Client: My target is an IDEAL domain-containing protein from Bacillaceae, and my binder is a nanobody.

Target: MNISGVIRGYMSKNMGVEEFIVHVATLMEKQLKEWDENYEVYVMKLTDYEFIVKNNDTYYGVDISADEIAELQNKNPFALDKKLWIELEHQGLNILRGYGDYLDKVF

Starting design: EVQLVESGGGLVQAGGSLRLSCAASGFTLDDYSGYWYRQAPGKEREWVAAIGMLGRTYYADSVKGRFTISRDNSKNTVYLQMNSLKPEDTAVYYCNVASRPLIGPPIDYWGQGTQVTVSS

Backbone model:
Amino acid sequence: MNISGVIRGYMSKNMGVEEFIVHVATLMEKQLKEWDENYEVYVMKLTDYEFIVKNNDTYYGVDISADEIAELQNKNPFALDKKLWIELEHQGLNILRGYGDYLDKVF
Amino acid sequence: EVQLVESGGGLVQAGGSLRLSCAASGFTLDDYSGYWYRQAPGKEREWVAAIGMLGRTYYADSVKGRFTISRDNSKNTVYLQMNSLKPEDTAVYYCNVASRPLIGPPIDYWGQGTQVTVSS
């Protein structure tokens, strides 16, 4: 997946916290589906946000507070993406390279 | 046919305990968060507890330490263990499950409710 860093910079500056994590989740799902169309992403708001990646019977999850999302959103345009990808990889999700420049901008 | 059916409500004295069950049929709970709400007569429905898809639990301040939400996906059921009940816990308790996939519409299912009455 390819992504514009300029457009992401605009969105990170102009979106609220919930809108931003939903935007990031949408792009992450597009990248996941380029690897395997069975990937699905869920974003549930409880007390924290619950970010879930599902592939068939395998689930990965990251809980993240609104305050931490805001902190990462203000740090740089891809800091939230990086946090989420690192947590998923730690849980055993395989990250594939060579599918455009999105992950190059994240990492 | 999709249904949520609550059970386990009833009349109990203050300080007592009840266990509510919410059984799903027509779909599997694996991709849903579970919730309990309650509504006392003349009041708005209020959130009580939630359990995420991975089993993390959350509680309203008024019930924290007294109520425990749990799920058993093999039995397709969400539970609410209510301990140290107070007269102010008297309400109709509603089970709700929700799924918010990024692709497709959000899905919410509601049960019909079960009455809990706590006498002093």

How does it sit?

Consultant: The structures, and whether a mutation helps, harms or preserves binding, are all computed rather than measured. Numbering is sequential along each chain.

The binder's CDR3 lies between a target helix and strand, with Leu102 touching Ala25 and Glu29 and pairing backbones with Val41. In CDR2, Met53 and Leu54 cover the target's Ile52 and Tyr59, Arg56 forms a salt bridge with its Asp63, and Tyr58 rests on its Leu46–Thr47 loop. In CDR1, Asp31 pairs with the target's Lys54. This design is the first baseline.

Client: What is your best estimate of whether D30Y with L102R strengthens, weakens or preserves binding?

Consultant: It weakens it greatly, by this estimate, leaving no reliable pose. The binder's Asp30 only grazes the target's Tyr59, whereas Leu102 sits against its Ala25 and Val41. Charge may suit that nonpolar spot poorly, though either mutation could be responsible.

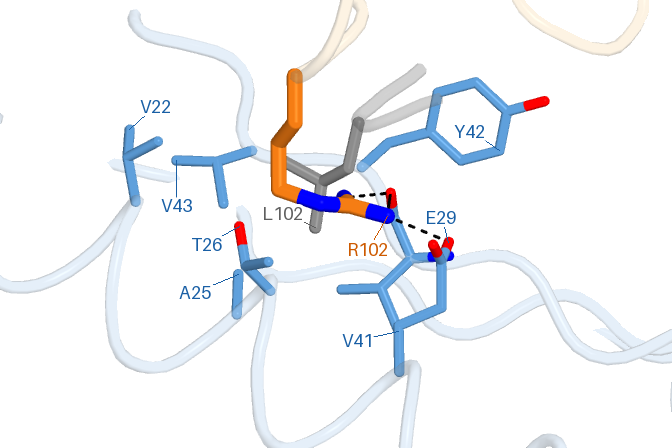
L102R near the target's Ala25, Glu29 and Val41, with the old side chain gray, the new one orange and target residues blue. Here and below, any dashes link polar atoms that lie close in one sampled model; the text follows the consensus of the predictions, so the two can differ.

Client: Could I103L weaken the interaction?

Consultant: Unlikely; it should strengthen it greatly, and this becomes the baseline. Both side chains touch the target's Glu29. Elsewhere, the binder's Arg100 gains a backbone hydrogen bond with the target's Val43, while Leu54 loses touch with its Gly61. Moving the branch away from the backbone may let CDR3 settle better along the strand.

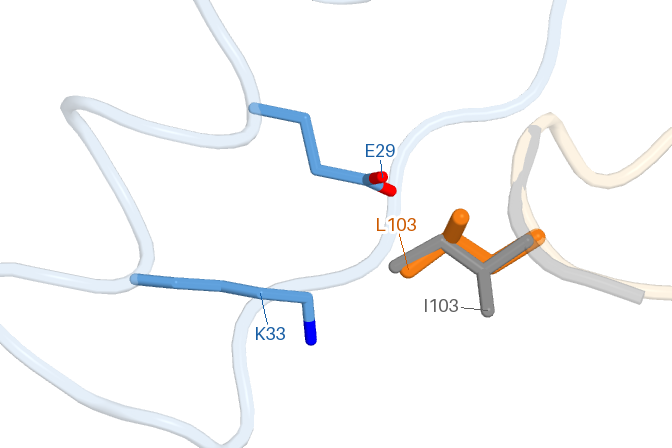
I103L beside the target's Glu29 and Lys33.

Client: Explain what M53H does to binding.

Consultant: It is predicted to impair binding severely, and no convincing pose emerges. The binder's Met53 nestles among the target's Tyr42, Ile52 and Tyr59, with a backbone hydrogen bond to Glu50. A rigid, polar ring probably fits that hydrophobic patch badly.

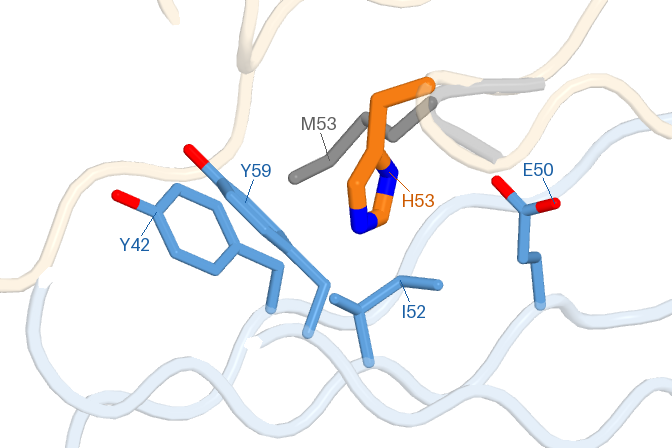
M53H, overlaid on the baseline pose, with the target's Tyr42, Ile52 and Tyr59.

Client: Is the effect of Y58F with R100K on affinity positive, negative or null?

Consultant: Strongly negative, as modelled. Phe58 keeps tyrosine's contacts with the target's Leu46 and Thr47. Lys100, however, only brushes the strand, losing arginine's packing on the target's Met44 and the backbone bond with Val43. Preserving charge may be insufficient there, although neither mutation is tested alone.

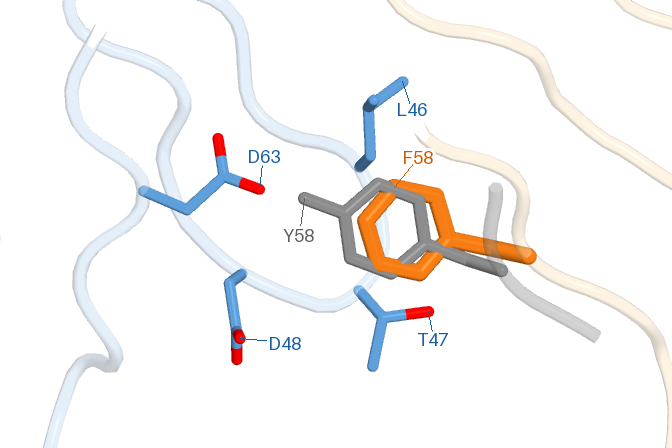
Y58F beside the target's Leu46 and Thr47.

Client: Should I expect L54R to leave binding intact, or change it?

Consultant: Expect a change for the worse. Arg54 gains a salt bridge with the target's Asp63 and a hydrogen bond to its Gly61 backbone, but gives up leucine's contacts with Tyr59 and Tyr60. Nonpolar coverage seems worth more here, perhaps because the binder's Arg56 already pairs with Asp63.

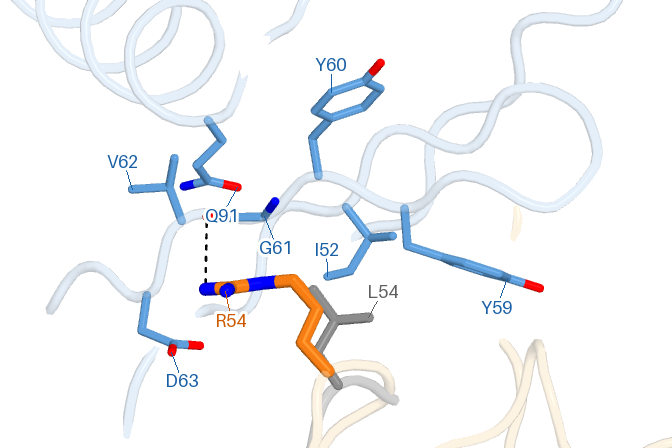
L54R with the target's Ile52, Tyr59, Gly61 and Asp63.

Client: Is the design with Y58M and P101R worse at binding than the baseline?

Consultant: Yes, it is predicted to be much worse. Met58 still touches the target's Leu46 and Thr47. Arg101 retains proline's contact with the target's Tyr42 and adds Glu40, but approaches its positive Lys33. The binder's Asp31 also nears the negative Glu40. These like-charge pairings may contribute.

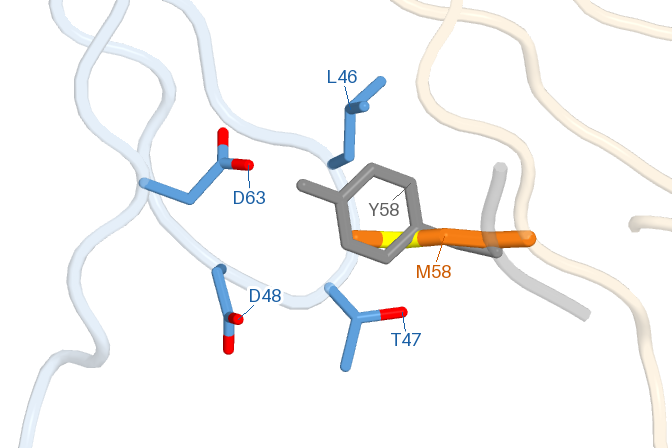
Y58M beside the target's Leu46 and Thr47.

Client: Would you estimate that D30S with Y58L strengthens, weakens or preserves binding?

Consultant: It weakens it sharply, by this estimate, with no dependable pose. The binder's Asp30 scarcely meets the target, and leucine could in principle cover the target's Leu46 as Tyr58 does, so the contacts leave this unexplained.

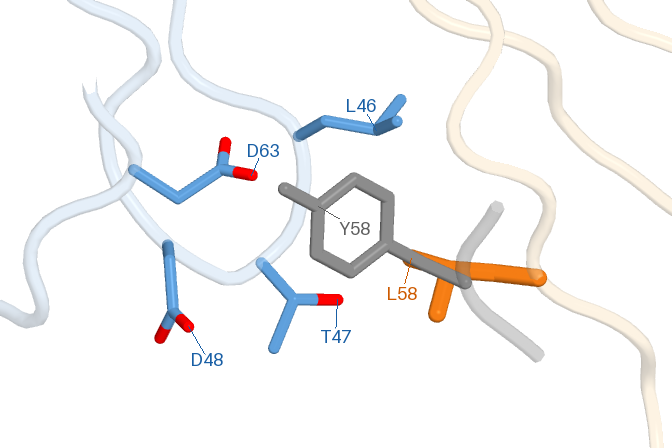
Y58L near the target's Leu46 and Thr47.

Client: Could R100V with L102F weaken the interaction?

Consultant: Yes, it likely weakens it greatly, and the pose becomes uncertain. Both binder positions pair backbones with the target strand, at Val43 and Val41 respectively. Valine may cover the target's Met44 poorly, or phenylalanine may crowd the helix.

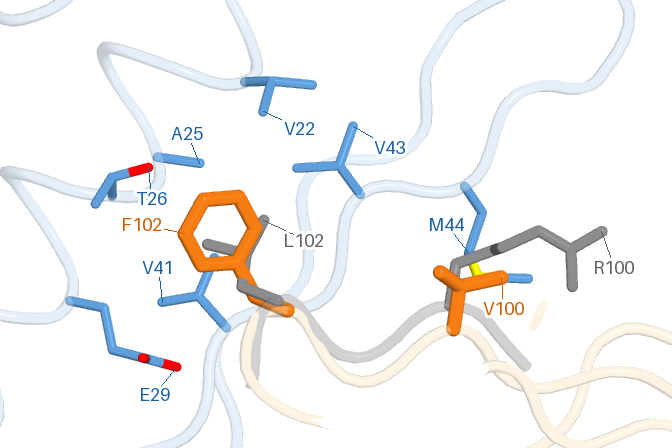
R100V and L102F near the target's Ala25, Val41, Val43 and Met44.

Client: What do L54Y and R100F together do to binding?

Consultant: They are predicted to impair it badly, with no trustworthy placement. Rings replace the binder's Leu54, against the target's Ile52, and Arg100, against its Met44. Either could be too bulky or rigid.

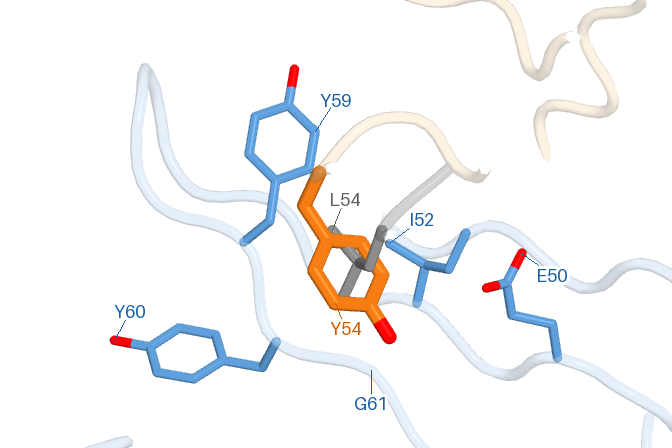
L54Y near the target's Ile52, Tyr59 and Tyr60.

Client: Is the effect of A98V with L103F positive, negative or null?

Consultant: The computed effect is strongly negative. Val98 reaches the target's Met44, which alanine only skims, and Phe103 still touches its Glu29. Yet the binder's Arg100 loses its backbone bond with the target's Val43, suggesting that the added bulk unseats CDR3.

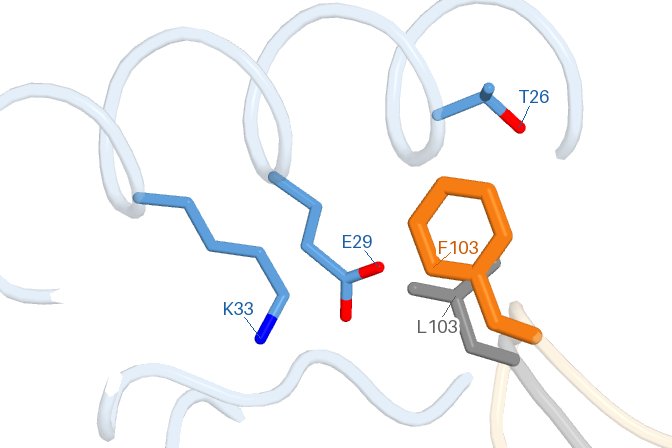
L103F with the target's Thr26, Glu29 and Lys33.

Client: Should P101L with L103I leave binding intact?

Consultant: Expect a large change for the worse, without a credible pose. This design undoes the helpful I103L and removes the binder's Pro101 from the target's Tyr42. Proline restricts the backbone, so losing it may also loosen CDR3.

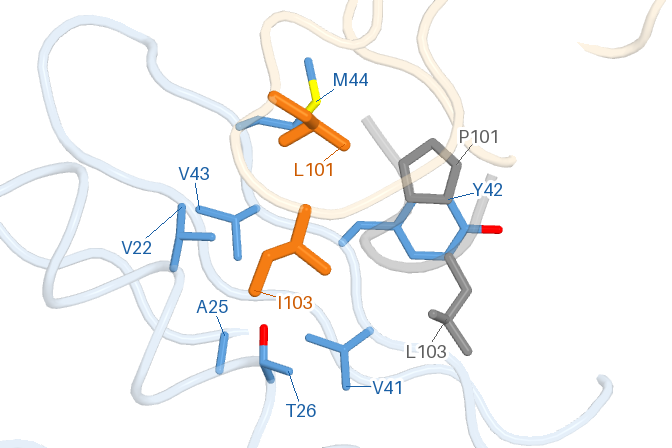
P101L and L103I, overlaid on the baseline pose, near the target's Thr26, Tyr42 and Val43.

Client: Does the design with Y58R and P101I bind worse than the baseline?

Consultant: Yes, worse by prediction. Arg58 keeps tyrosine's packing, hydrogen-bonds to the target's Thr47 and forms salt bridges with its Asp48 and Asp63. Ile101 leaves the target's Tyr42 for Glu18, Val22 and Val43, implying a shifted loop. Despite some other gains, the binder's Asp31 and Met53 lose contacts with the target's Tyr59. The rearrangement may cost more than the salt bridges repay.

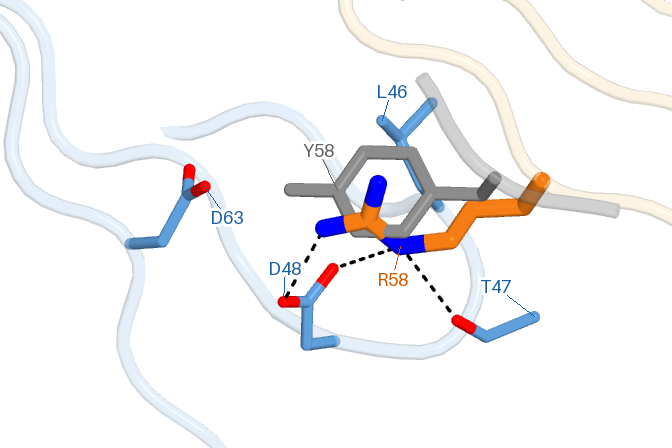
Y58R with the target's Thr47, Asp48 and Asp63.

Client: What is your estimate for M53R with R100N: stronger, weaker or preserved binding?

Consultant: Far weaker, by this estimate, and no pose is convincing. Arg53 would bring charge to the target's Tyr42–Ile52–Tyr59 patch, while Asn100 offers less surface to its Met44 than arginine. Either is a plausible cause.

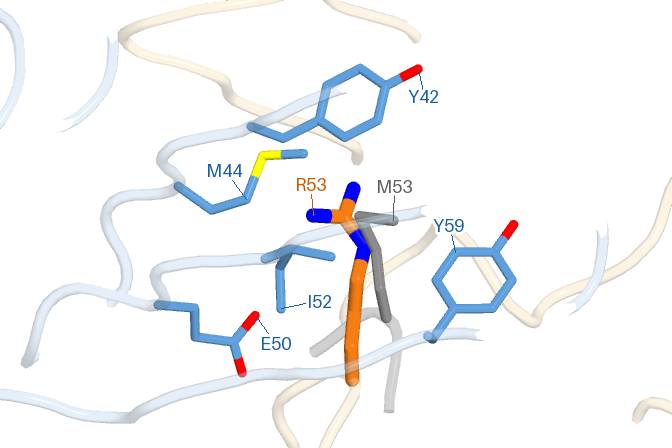
M53R among the target's Tyr42, Ile52 and Tyr59.

Client: Could M53L with L102F weaken the interaction?

Consultant: Yes, probably by a lot; the model finds no reliable pose. Leu53 preserves methionine's hydrophobic character, though not its shape. Phe102 again enlarges a side chain lodged among the target's Ala25, Val41 and Val43, so crowding is a suspect.

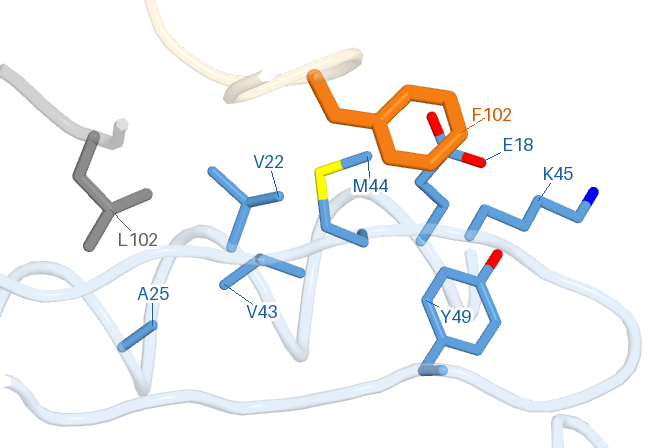
L102F, overlaid on the baseline pose, near the target's Val22, Ala25 and Val43.

Client: Explain what S33T with L102F does to binding.

Consultant: It should impair binding heavily, and the pose is again unresolved. The binder's Ser33 only grazes the target's Met44 and Glu50. Every design with Phe102 fares badly whatever accompanies it, which points toward the ring without isolating it.

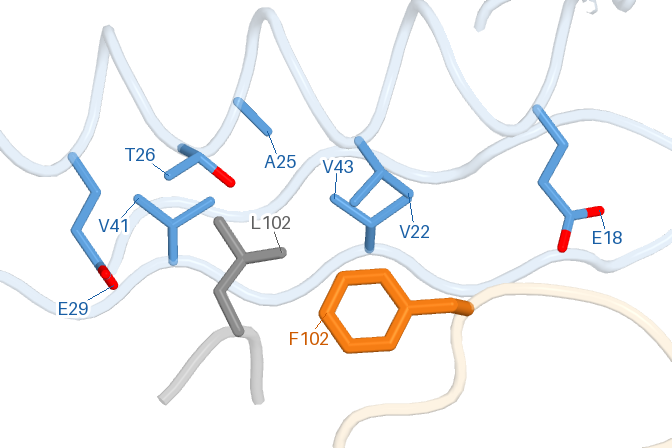
L102F, overlaid on the baseline pose, near the target's Ala25, Glu29 and Val41.

Client: Is the effect of M53I with L102V positive, negative or null?

Consultant: Strongly positive, as predicted, so both enter the baseline. Ile53 keeps methionine's contacts with the target's Ile52, Tyr59 and Glu50, and trades Tyr42 for Met44. Val102 retains leucine's contacts and backbone bond while adding the target's Thr26 and Tyr42. Valine is smaller and favors extended backbones, so it may seat more closely, but the credit belongs to the pair.

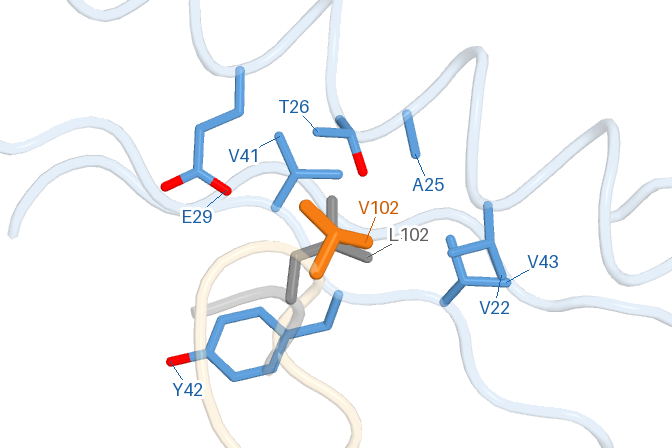
L102V with the target's Ala25, Thr26, Val41 and Val43.

Client: Should I expect Y58G with G104R to leave binding intact, or change it?

Consultant: Expect a change for the better, and both join the baseline. Gly58 surrenders most of tyrosine's contact with the target loop. Arg104, replacing a glycine with no steady contact, forms a salt bridge with the target's Glu40 and a hydrogen bond to its Tyr42. The binder's Leu103 also reaches the target's Lys30. These gains plausibly outweigh the lost packing.

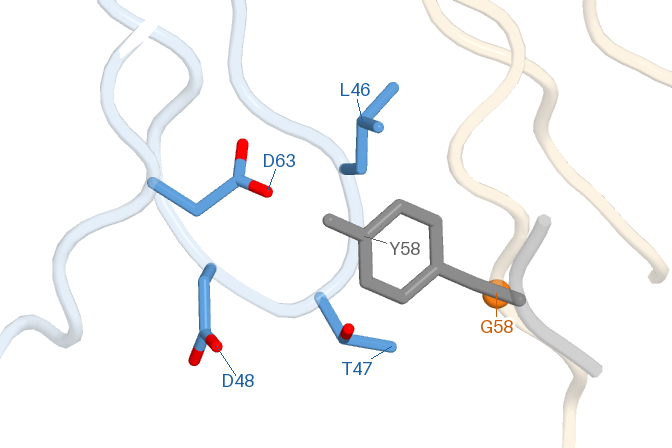
Y58G beside the target's Leu46 and Thr47.

Client: Is the R104M design worse at binding than the baseline?

Consultant: Yes, it is predicted to be worse. Methionine is long but uncharged, and holds neither the target's Glu40 nor Tyr42. The binder's Leu103 also loses the target's Lys30. This single mutation supports a real contribution from Arg104 within the model.

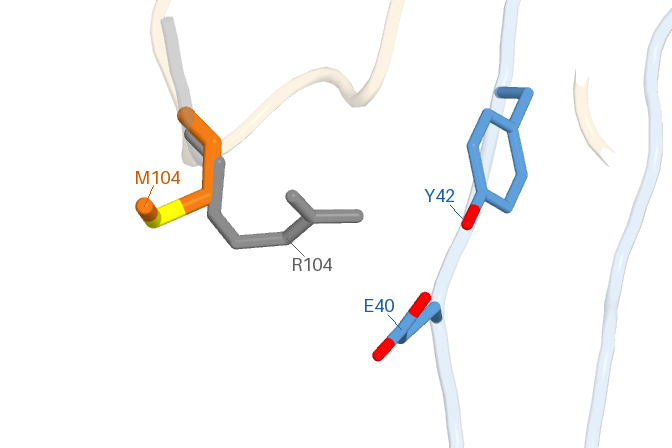
R104M near the target's Glu40 and Tyr42.

Client: Which design is best overall?

Consultant: The one carrying M53I, Y58G, L102V, I103L and G104R. It is predicted to bind far better than the start, with a confidently modelled interface.

Final design: EVQLVESGGGLVQAGGSLRLSCAASGFTLDDYSGYWYRQAPGKEREWVAAIGILGRTGYADSVKGRFTISRDNSKNTVYLQMNSLKPEDTAVYYCNVASRPVLRPPIDYWGQGTQVTVSS

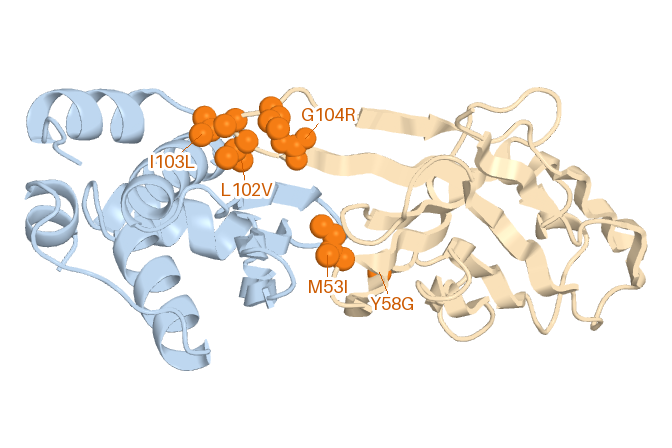
The final complex, with the target pale blue, the binder pale orange and side chains differing from the start as orange spheres.

Client: So what does this target want from a binder?

Consultant: The predictions favor a CDR3 that pairs backbones with the target's Val41 and Val43. That means keeping the binder's Arg100 against Met44 and Pro101 against Tyr42, with compact Val102 and Leu103 facing the helix and Arg104 reaching Glu40.

In CDR2, they favor aliphatic side chains, Ile53 and Leu54, over the target's Ile52 and Tyr59. The binder's Asp31 and Arg56 retain salt bridges with the target's Lys54 and Asp63, though neither is tested by mutation. Position 58 can do without its ring, at least alongside Arg104.

They disfavor polar or charged replacements at binder positions 53 and 54 and, less certainly because those mutations come paired, rings at 102 or 103 and replacing Arg100 or Pro101. A new salt bridge looks most useful when it leaves the hydrophobic patch and backbone pairing undisturbed.